A tryptophan on a strand of the target, a DUF559 domain-containing protein, offers a broad aromatic face to an approaching nanobody. Around it lie a glycine-rich loop and helices bearing several aspartates.

Target sequence: MSGADGRGWTPRALIARARGLRGAGTDAEARLWAALRRDALGARFRRQHPVPPYVVDFACVEALVIVEVDGGQHGGARDARRDAALSAAGWLVLRYWNNDVLGNLEGVLEDISRHLRERLGRDFR

Starting nanobody sequence: QLQLVESGGGLVQAGGSMRLSCAASRNIYIYAMMWHRQAPGKQRELVAKISYNLKSYADSVKGRFTISRDNTKNTVYLQMNSLKVEDTAVYYCAARLYGEDEIYWGQGTQVTVSS

Predicted structure:
Amino acid sequence: MSGADGRGWTPRALIARARGLRGAGTDAEARLWAALRRDALGARFRRQHPVPPYVVDFACVEALVIVEVDGGQHGGARDARRDAALSAAGWLVLRYWNNDVLGNLEGVLEDISRHLRERLGRDFR
Amino acid sequence: QLQLVESGGGLVQAGGSMRLSCAASRNIYIYAMMWHRQAPGKQRELVAKISYNLKSYADSVKGRFTISRDNTKNTVYLQMNSLKVEDTAVYYCAARLYGEDEIYWGQGTQVTVSS
């Protein structure tokens, strides 16, 4: 049992902690999710969505749109490589800083909505 | 360390178009990139800003100016359409790293709009 996957048995407390950390998100991430959930922009977003080998903050599978909220870590080359790989797989990657989400949520949502309309063909501006 | 060099300015007739370029000495992906302008006798004002995917503009240029960037060329652009005489100014490229107060400035490029 303990050697089947090399990790051993995971106690219930560790599972509960992992779920808590996964659900806590950043303040900016949580605020954006509150605005994206329940198809509020006319398309279905999923939180913490796997796009192997990555897990992205938000994804609209229908539009192939990824939304990422950046907390200020400056991994530019790694982020650029990740974004290039996702783009090669057909995803449009939209990235916003925490302070822009917190201080200009309306602008962020407008930009996301514009890209969704372009990708889904639902708006003829 | 981050060096910014503007180009593309000059003389243009009112109603015309012009594109400014700002070449950066290093990768600009994680910087907030900005265009400011300063008309004679006026204070320098923010014209346009791009942070990752978020773009914003001064009210006086909305619908006429577009900021964009090409991260593979470390270059930021300002496309200026429907130019007016009041757009005459020295235009400055500027950059700020997230979480820092320091702003890096270019040398400026003159845009003159004649009637």
């Amino acid at each position: 049992m303990s050697g089947a996957d090399g990790r051993g048995w995971t106690p219930r407390a560790l599972i509960a902690r992992a779920r808590g950390l996964r659900g806590a998100g950043t303040d900016a991430e949580a605020r954006l999710w509150a605005a994206l959930r329940r198809d509020a922009l006319g398309a279905r977003f999923r939180r913490q969505h796997p796009v192997p080998p990555y897990v992205v903050d938000f994804a609209c599978v229908e539009a192939l749109v990824i939304v990422e909220v950046d907390g200020g870590q400056h991994g530019g080359a790694r982020d650029a490589r990740r974004d290039a790989a996702l783009s090669a797989a057909g995803w449009l990657v939209l990235r916003y800083w925490n302070n822009d989400v917190l201080g200009n949520l309306e602008g962020v949502l407008e930009d996301i909505s514009r890209h969704l309309r372009e990708r889904l063909g639902r708006d003829f501006r | 360390q981050l060096q910014l060099v503007e180009s593309g300015g000059g003389l243009v007739q009112a109603g015309g178009s012009m594109r400014l370029s700002c070449a950066a000495s290093r990768n600009i992906y994680i910087y907030a990139m900005m265009w400011h302008r300063q008309a004679p006798g006026k204070q320098r004002e923010l014209v346009a800003k791009i942070s990752y995917n978020l773009k914003s503009y001064a009210d006086s240029v909305k619908g006429r100016f577009t900021i964009s960037r090409d991260n593979t060329k470390n270059t930021v652009y300002l496309q200026m359409n429907s130019l007016k005489v009041e757009d005459t100014a020295v235009y400055y490229c500027a950059a700020r790293l997230y979480g820092e107060d320091e702003i890096y400035w270019g040398q400026g490029t003159q845009v003159t709009v004649s009637s």

All structures and changes in binding described here are computed, not measured. Residues are numbered sequentially along each chain, not by an antibody scheme.

In the starting design, which is the first baseline, the binder's CDR2 residues Y52, N53 and L54 lie along the target strand from L94 to that tryptophan, W97. Y29 in CDR1 hydrogen-bonds to the target's D83 and R95, while L97 and Y98 in CDR3 meet the glycine-rich loop.

## Mutant 1: valine at 30

Swapping I to V at position 30, in CDR1, is predicted to weaken binding. The isoleucine only grazes the target's H74, G76 and W97, yet with valine the nanobody cannot be placed reliably. Such light contacts do not readily explain the cost of losing one carbon.

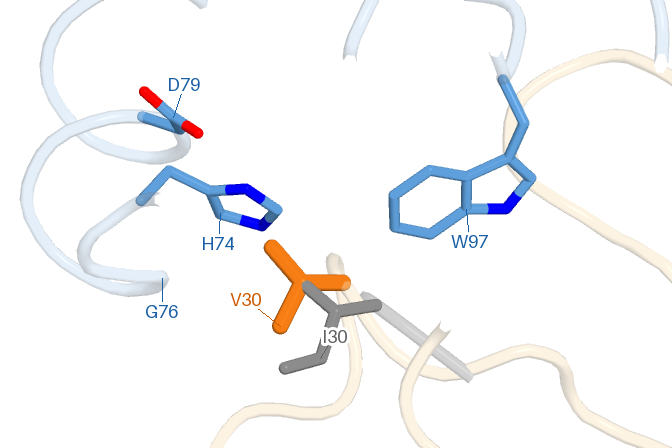
I to V at position 30 near target H74, G76 and W97, with the old side chain gray, the new one orange and target residues blue. In every panel, a dashed line is a polar contact in that particular model; the text goes by what most predictions agree on, which may be fewer bonds.

## Mutant 2: phenylalanine at 52

Y to F at position 52 is predicted to weaken binding. The tyrosine rests against the target's D70, R95, Y96 and W97 and hydrogen-bonds to D70. Phenylalanine keeps the ring without the hydroxyl, and no dependable complex emerges. The likely lesson is that the carboxylate needs a polar partner when a ring covers it.

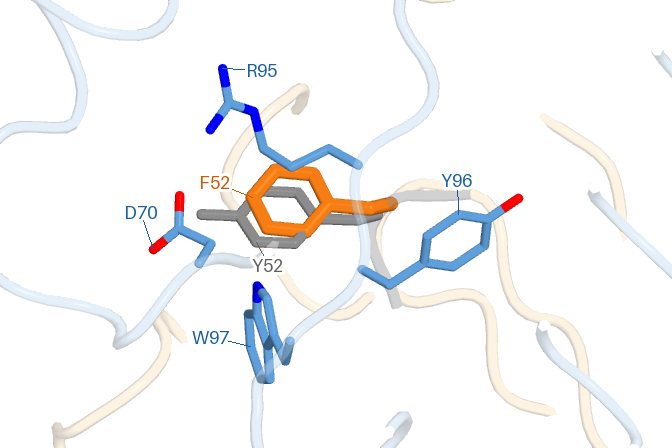
Y to F at position 52, with target D70, R95, Y96 and W97.

## Mutant 3: arginine at 98

Weaker binding is predicted for Y to R at position 98. The binder's tyrosine lies against target G71, G72, W97 and N99, whereas the arginine mutant's placement is uncertain. A flexible, charged chain is probably a poor substitute for a flat ring on a surface of glycine backbone and indole.

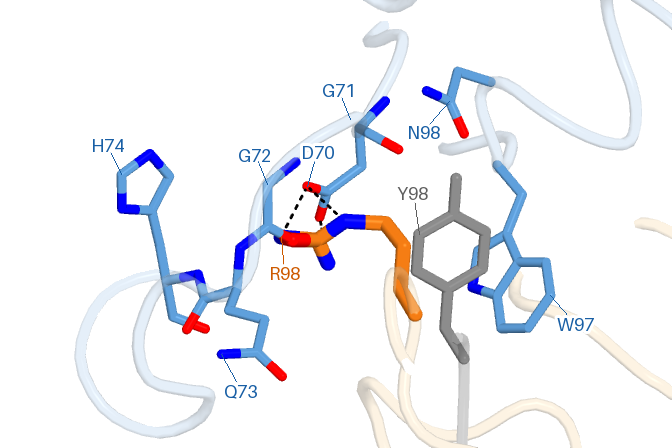
Y to R at position 98, beside target D70 to H74, W97 and N98.

## Mutant 4: serine at 53, glycine at 54

Together, N to S at position 53 and L to G at position 54 are predicted to weaken binding greatly. In the baseline, N53 contacts the target's L94 and Y96 and hydrogen-bonds to the R95 backbone, while L54 covers target Y96, D100, G107 and V108. The mutant has no trustworthy binding mode. Lost hydrophobic cover and a looser CDR2 are plausible causes, but the swaps cannot be judged separately.

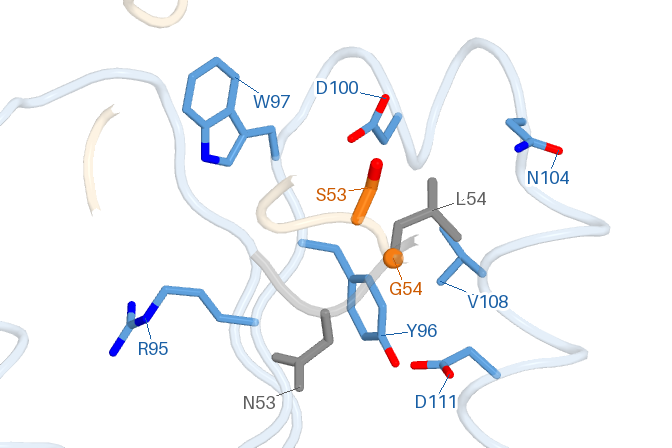
N to S at position 53 and L to G at position 54, laid onto the baseline's pose near target R95, Y96, D100 and V108.

## Mutant 5: histidine at 51

The swap of S to H at position 51, in CDR2, is expected to weaken binding. Serine makes only glancing contact with the target's R95 and D100, and histidine leaves the arrangement of the complex in doubt. There may be too little room here for a ring.

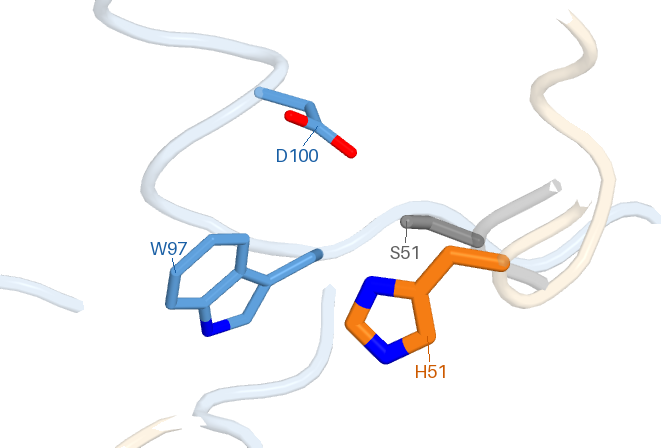
S to H at position 51, near target W97 and D100.

## Mutant 6: tyrosine at 30

I to Y at position 30 leaves predicted binding about the same. Where isoleucine skims the surface, tyrosine leans on the target's G76 and D79 and hydrogen-bonds to the G76 backbone. The binder's K49 gains a salt bridge to target D100, and its S51 bonds to D100 and meets W97. However, binder N53 loses its main-chain pairing with target R95. Gains and loss may offset each other, and the baseline keeps isoleucine.

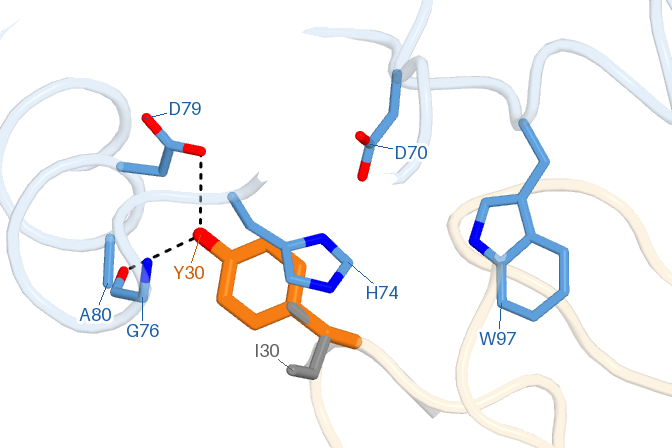
I to Y at position 30, among target H74, G76, D79 and W97.

## Mutant 7: isoleucine at 51

Changing S to I at position 51 is predicted to weaken binding. Serine's light contact with target R95 and D100 gives way to a complex too uncertain to read. As with histidine, bulk is a likely cause, and isoleucine also offers nothing polar to the nearby carboxylate.

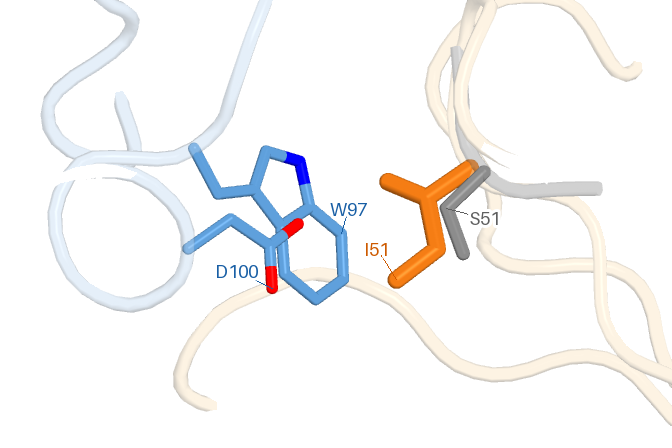
S to I at position 51, near target W97 and D100.

## Mutant 8: histidine at 53

Predicted binding weakens with N to H at position 53. The asparagine sits against target L94 and Y96 and pairs its main chain with that of R95, as neighboring strands do. The histidine mutant finds no reliable placement, which suggests that this close approach suits a compact amide better than a ring.

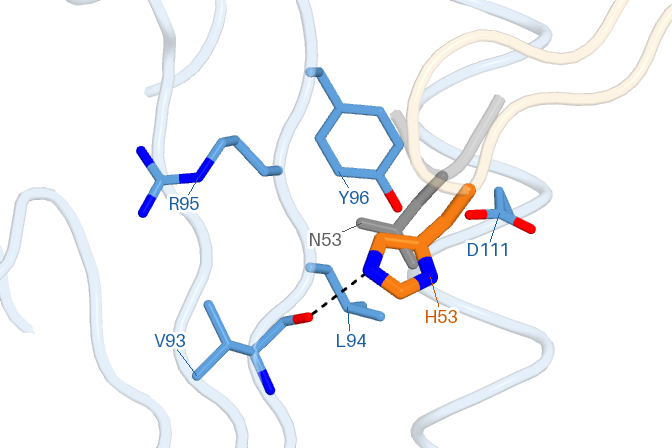
N to H at position 53, along target V93 to Y96.

## Mutant 9: phenylalanine at 53

N to F at position 53 is also predicted to weaken binding. The target's L94 and Y96 might seem good company for a hydrophobic ring, but asparagine also bonds to the R95 backbone, which a phenyl group cannot do. With the mutant's contacts unresolved, a need for a small polar residue remains an inference.

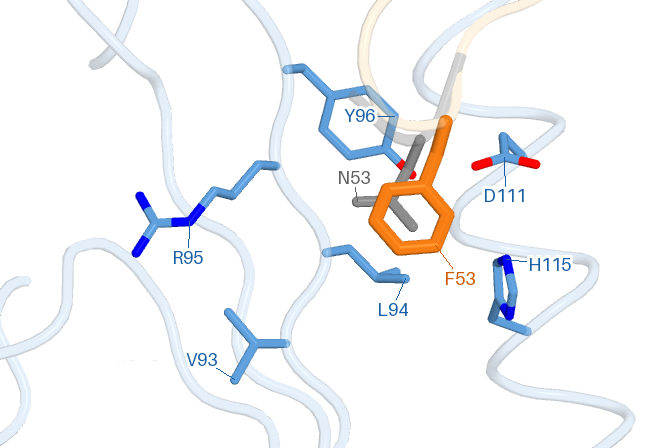
N to F at position 53, with target V93 to Y96, D111 and H115.

## Mutant 10: isoleucine at 32

A to I at position 32, in CDR1, is predicted to strengthen binding greatly. Alanine has no consistent contact with the target, and isoleucine just brushes W97. The new bonds appear elsewhere: binder S51 hydrogen-bonds to target D100, and binder Y98 to the side chain and backbone of target N99. The larger side chain may therefore act indirectly, filling space between the binder's loops and steadying them. This mutant becomes the baseline.

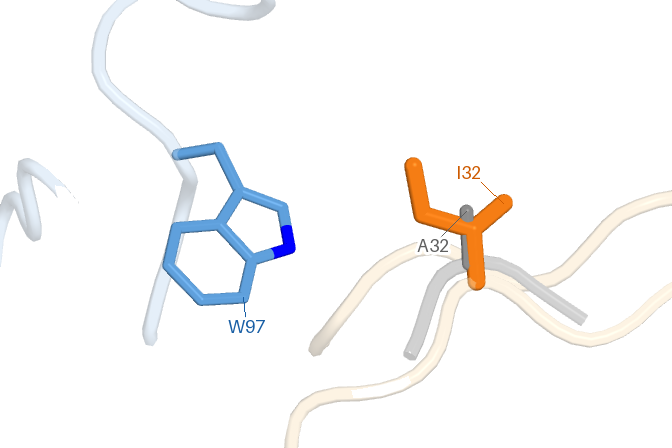
A to I at position 32, beside target W97.

## Mutant 11: histidine at 53, with I32

On the new baseline, N to H at position 53 is again predicted to weaken binding. This time the contacts can be read. Histidine keeps the asparagine's links to target L94, R95 and Y96, adds packing against R95 and bonds to the V93 backbone. These contacts do not explain the decline, though fitting the ring may cost some strain. N53 stays.

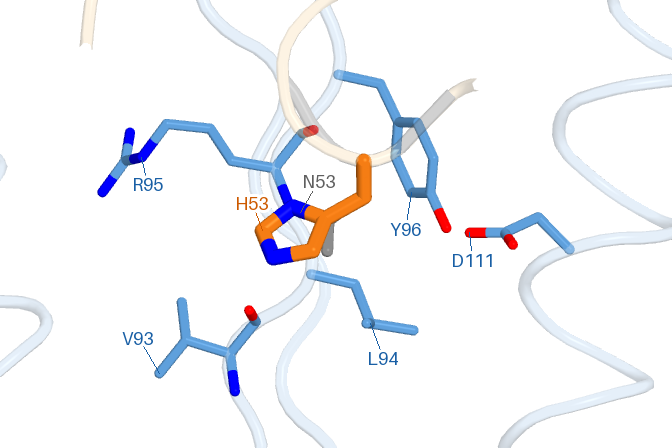
N to H at position 53, with target V93 to Y96 and D111.

## Mutant 12: histidine at 52, threonine at 56

Combining Y to H at position 52 with S to T at position 56 is predicted to strengthen binding substantially. Histidine preserves the tyrosine's hydrogen bond to target D70 and its packing against D70, R95, Y96 and W97. Further along CDR2, threonine lightly touches target N104, where serine had no steady partner, and binder Y29 now reaches target G76. A shorter ring may let the surfaces settle closer, although this mutant alone cannot apportion the gain. Both swaps enter the baseline.

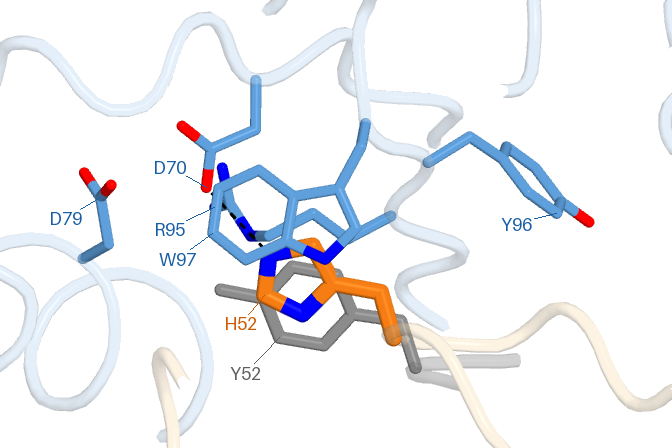
Y to H at position 52, with target D70, D79 and R95 to W97.

## Mutant 13: tryptophan at 98

Y to W at position 98 is predicted to weaken binding sharply. The baseline tyrosine lies on the target's W97 and N99 and bonds to both the side chain and backbone of N99. Tryptophan spreads onto target G71 and G72 as well, but gives up the backbone bond. Wider coverage apparently cannot replace the tyrosine's shape and well-placed polar group.

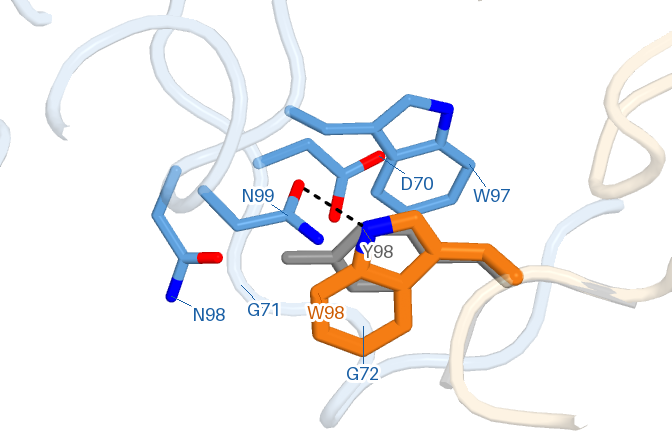
Y to W at position 98, against target G71, G72, W97 and N99.

## Mutant 14: lysine at 30

Stronger binding is predicted for I to K at position 30. In this baseline, isoleucine rests on target W97. Lysine keeps that contact, extends over G75 and hydrogen-bonds to the backbone of G72 and H74. Its hydrocarbon stem can lie on the indole while its amine reaches the loop's carbonyls, a combination that probably sets it apart from valine and tyrosine. K30 is carried forward.

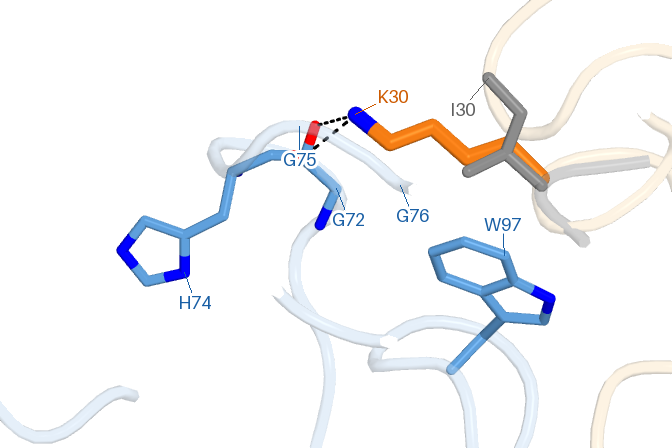
I to K at position 30, with target G72, H74, G75 and W97.

## Mutant 15: tyrosine at 52

Reverting H to Y at position 52 is predicted to weaken binding. Both rings bond to target D70 and touch the same residues, so the differences lie elsewhere. Binder L54 gains contact with target N104, but Y29 loses its packing on target G76 and D79, and K30 its bond to the G72 backbone. Because T56 remains, this shows that histidine itself contributes, perhaps by letting CDR1 sit closer. The baseline keeps H52.

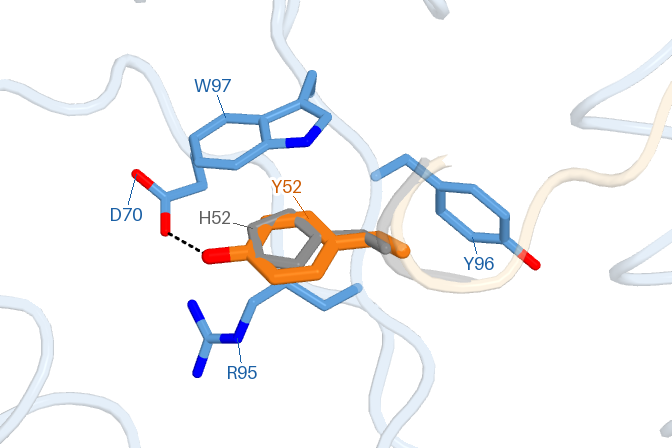
H to Y at position 52, with target D70 and R95 to W97.

## Mutant 16: alanine at 29, valine at 52

Much weaker binding is predicted when Y to A at position 29 accompanies H to V at position 52. Y29 covers the target's G76, D79 and A80 and hydrogen-bonds to D83 and R95, while H52 bonds to target D70. Neither new side chain can form such bonds, and no credible complex results. How much each swap costs is unknown.

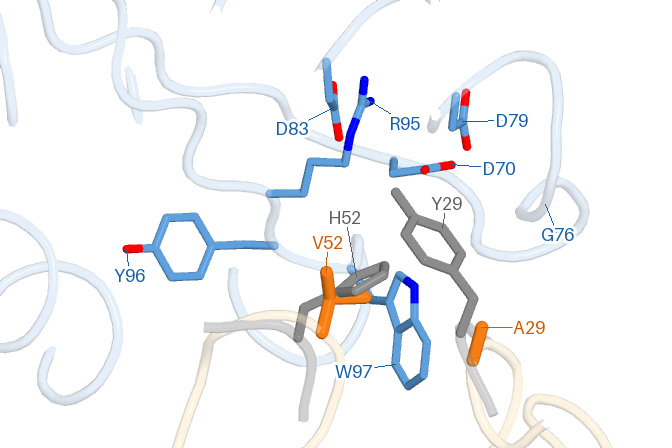
Y to A at position 29 and H to V at position 52, with target D70, D79, D83, R95 and W97.

## Mutant 17: asparagine at 98

Y to N at position 98 is computed to weaken binding. Asparagine still touches target W97 but loses the tyrosine's packing and hydrogen bonds with N99, and binder K30 lets go of the target's G72 backbone. Polarity alone seems insufficient without the ring's reach.

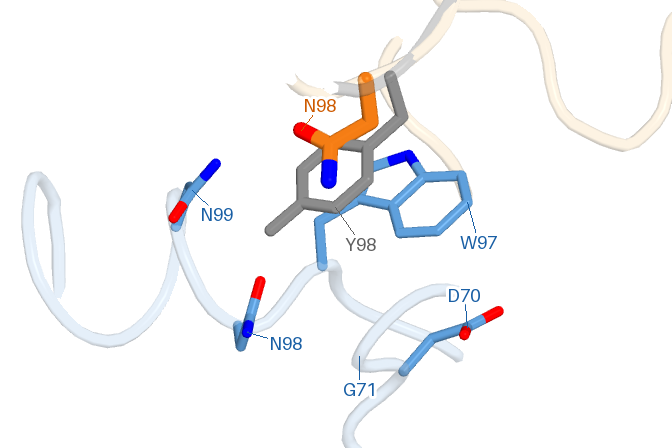
Y to N at position 98, near target G71, W97 and N99.

## Mutant 18: glycine at 52

H to G at position 52 is predicted to weaken binding severely. The hydrogen bond to target D70 disappears, and the ring's packing dwindles to faint contact with R95 and W97. Binder Y98 picks up target G72, but that evidently cannot make up for what is probably a hollow in the middle of the interface. The baseline is unchanged.

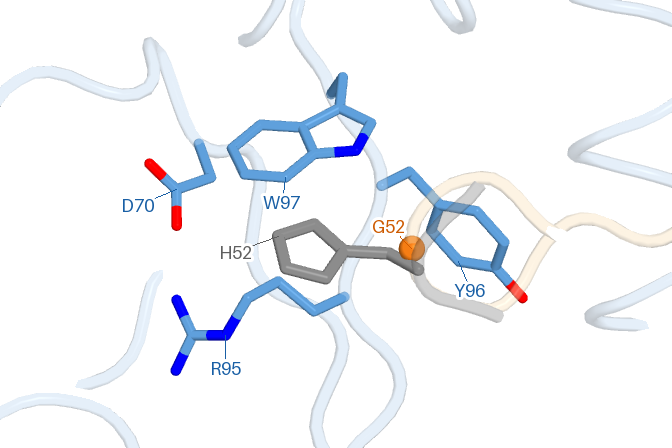
H to G at position 52, with target D70 and R95 to W97.

## What the target wants

The best design is mutant 14, predicted to bind far more strongly than the start. It carries I to K at position 30, A to I at position 32, Y to H at position 52 and S to T at position 56.

Final sequence: QLQLVESGGGLVQAGGSMRLSCAASRNIYKYIMMWHRQAPGKQRELVAKISHNLKTYADSVKGRFTISRDNTKNTVYLQMNSLKVEDTAVYYCAARLYGEDEIYWGQGTQVTVSS

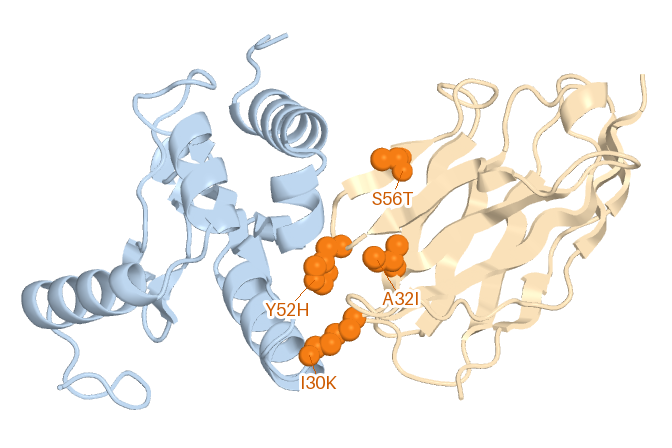
The whole final complex, with the target pale blue, the binder pale orange and the side chains that differ from the start as orange spheres.

The predictions favor a binder that surrounds the target's W97 while satisfying the polar groups beside it. At binder position 52, they favor a ring that can hydrogen-bond to target D70, with histidine ahead of tyrosine. At 98, tyrosine spans target W97 and N99 and fares better than arginine, tryptophan or asparagine. At 30, lysine links W97 to the backbone of the glycine-rich loop, and at 32, isoleucine seems to support the interface from behind.

Small polar residues are preferred at 51 and 53, where serine serves target D100 and asparagine the backbone of R95. The binder's Y29 and L54 supply a hydrogen-bonding ring and hydrophobic cover against the target's helices and appear worth keeping, although they, like position 56, are changed only in paired swaps.

The predictions disfavor bulk at 51 or 53, loss of the ring or its polar group at 52, and a larger ring at 98. Added contacts are no guarantee of stronger predicted binding, particularly when they come at the expense of a hydrogen bond to the target's backbone.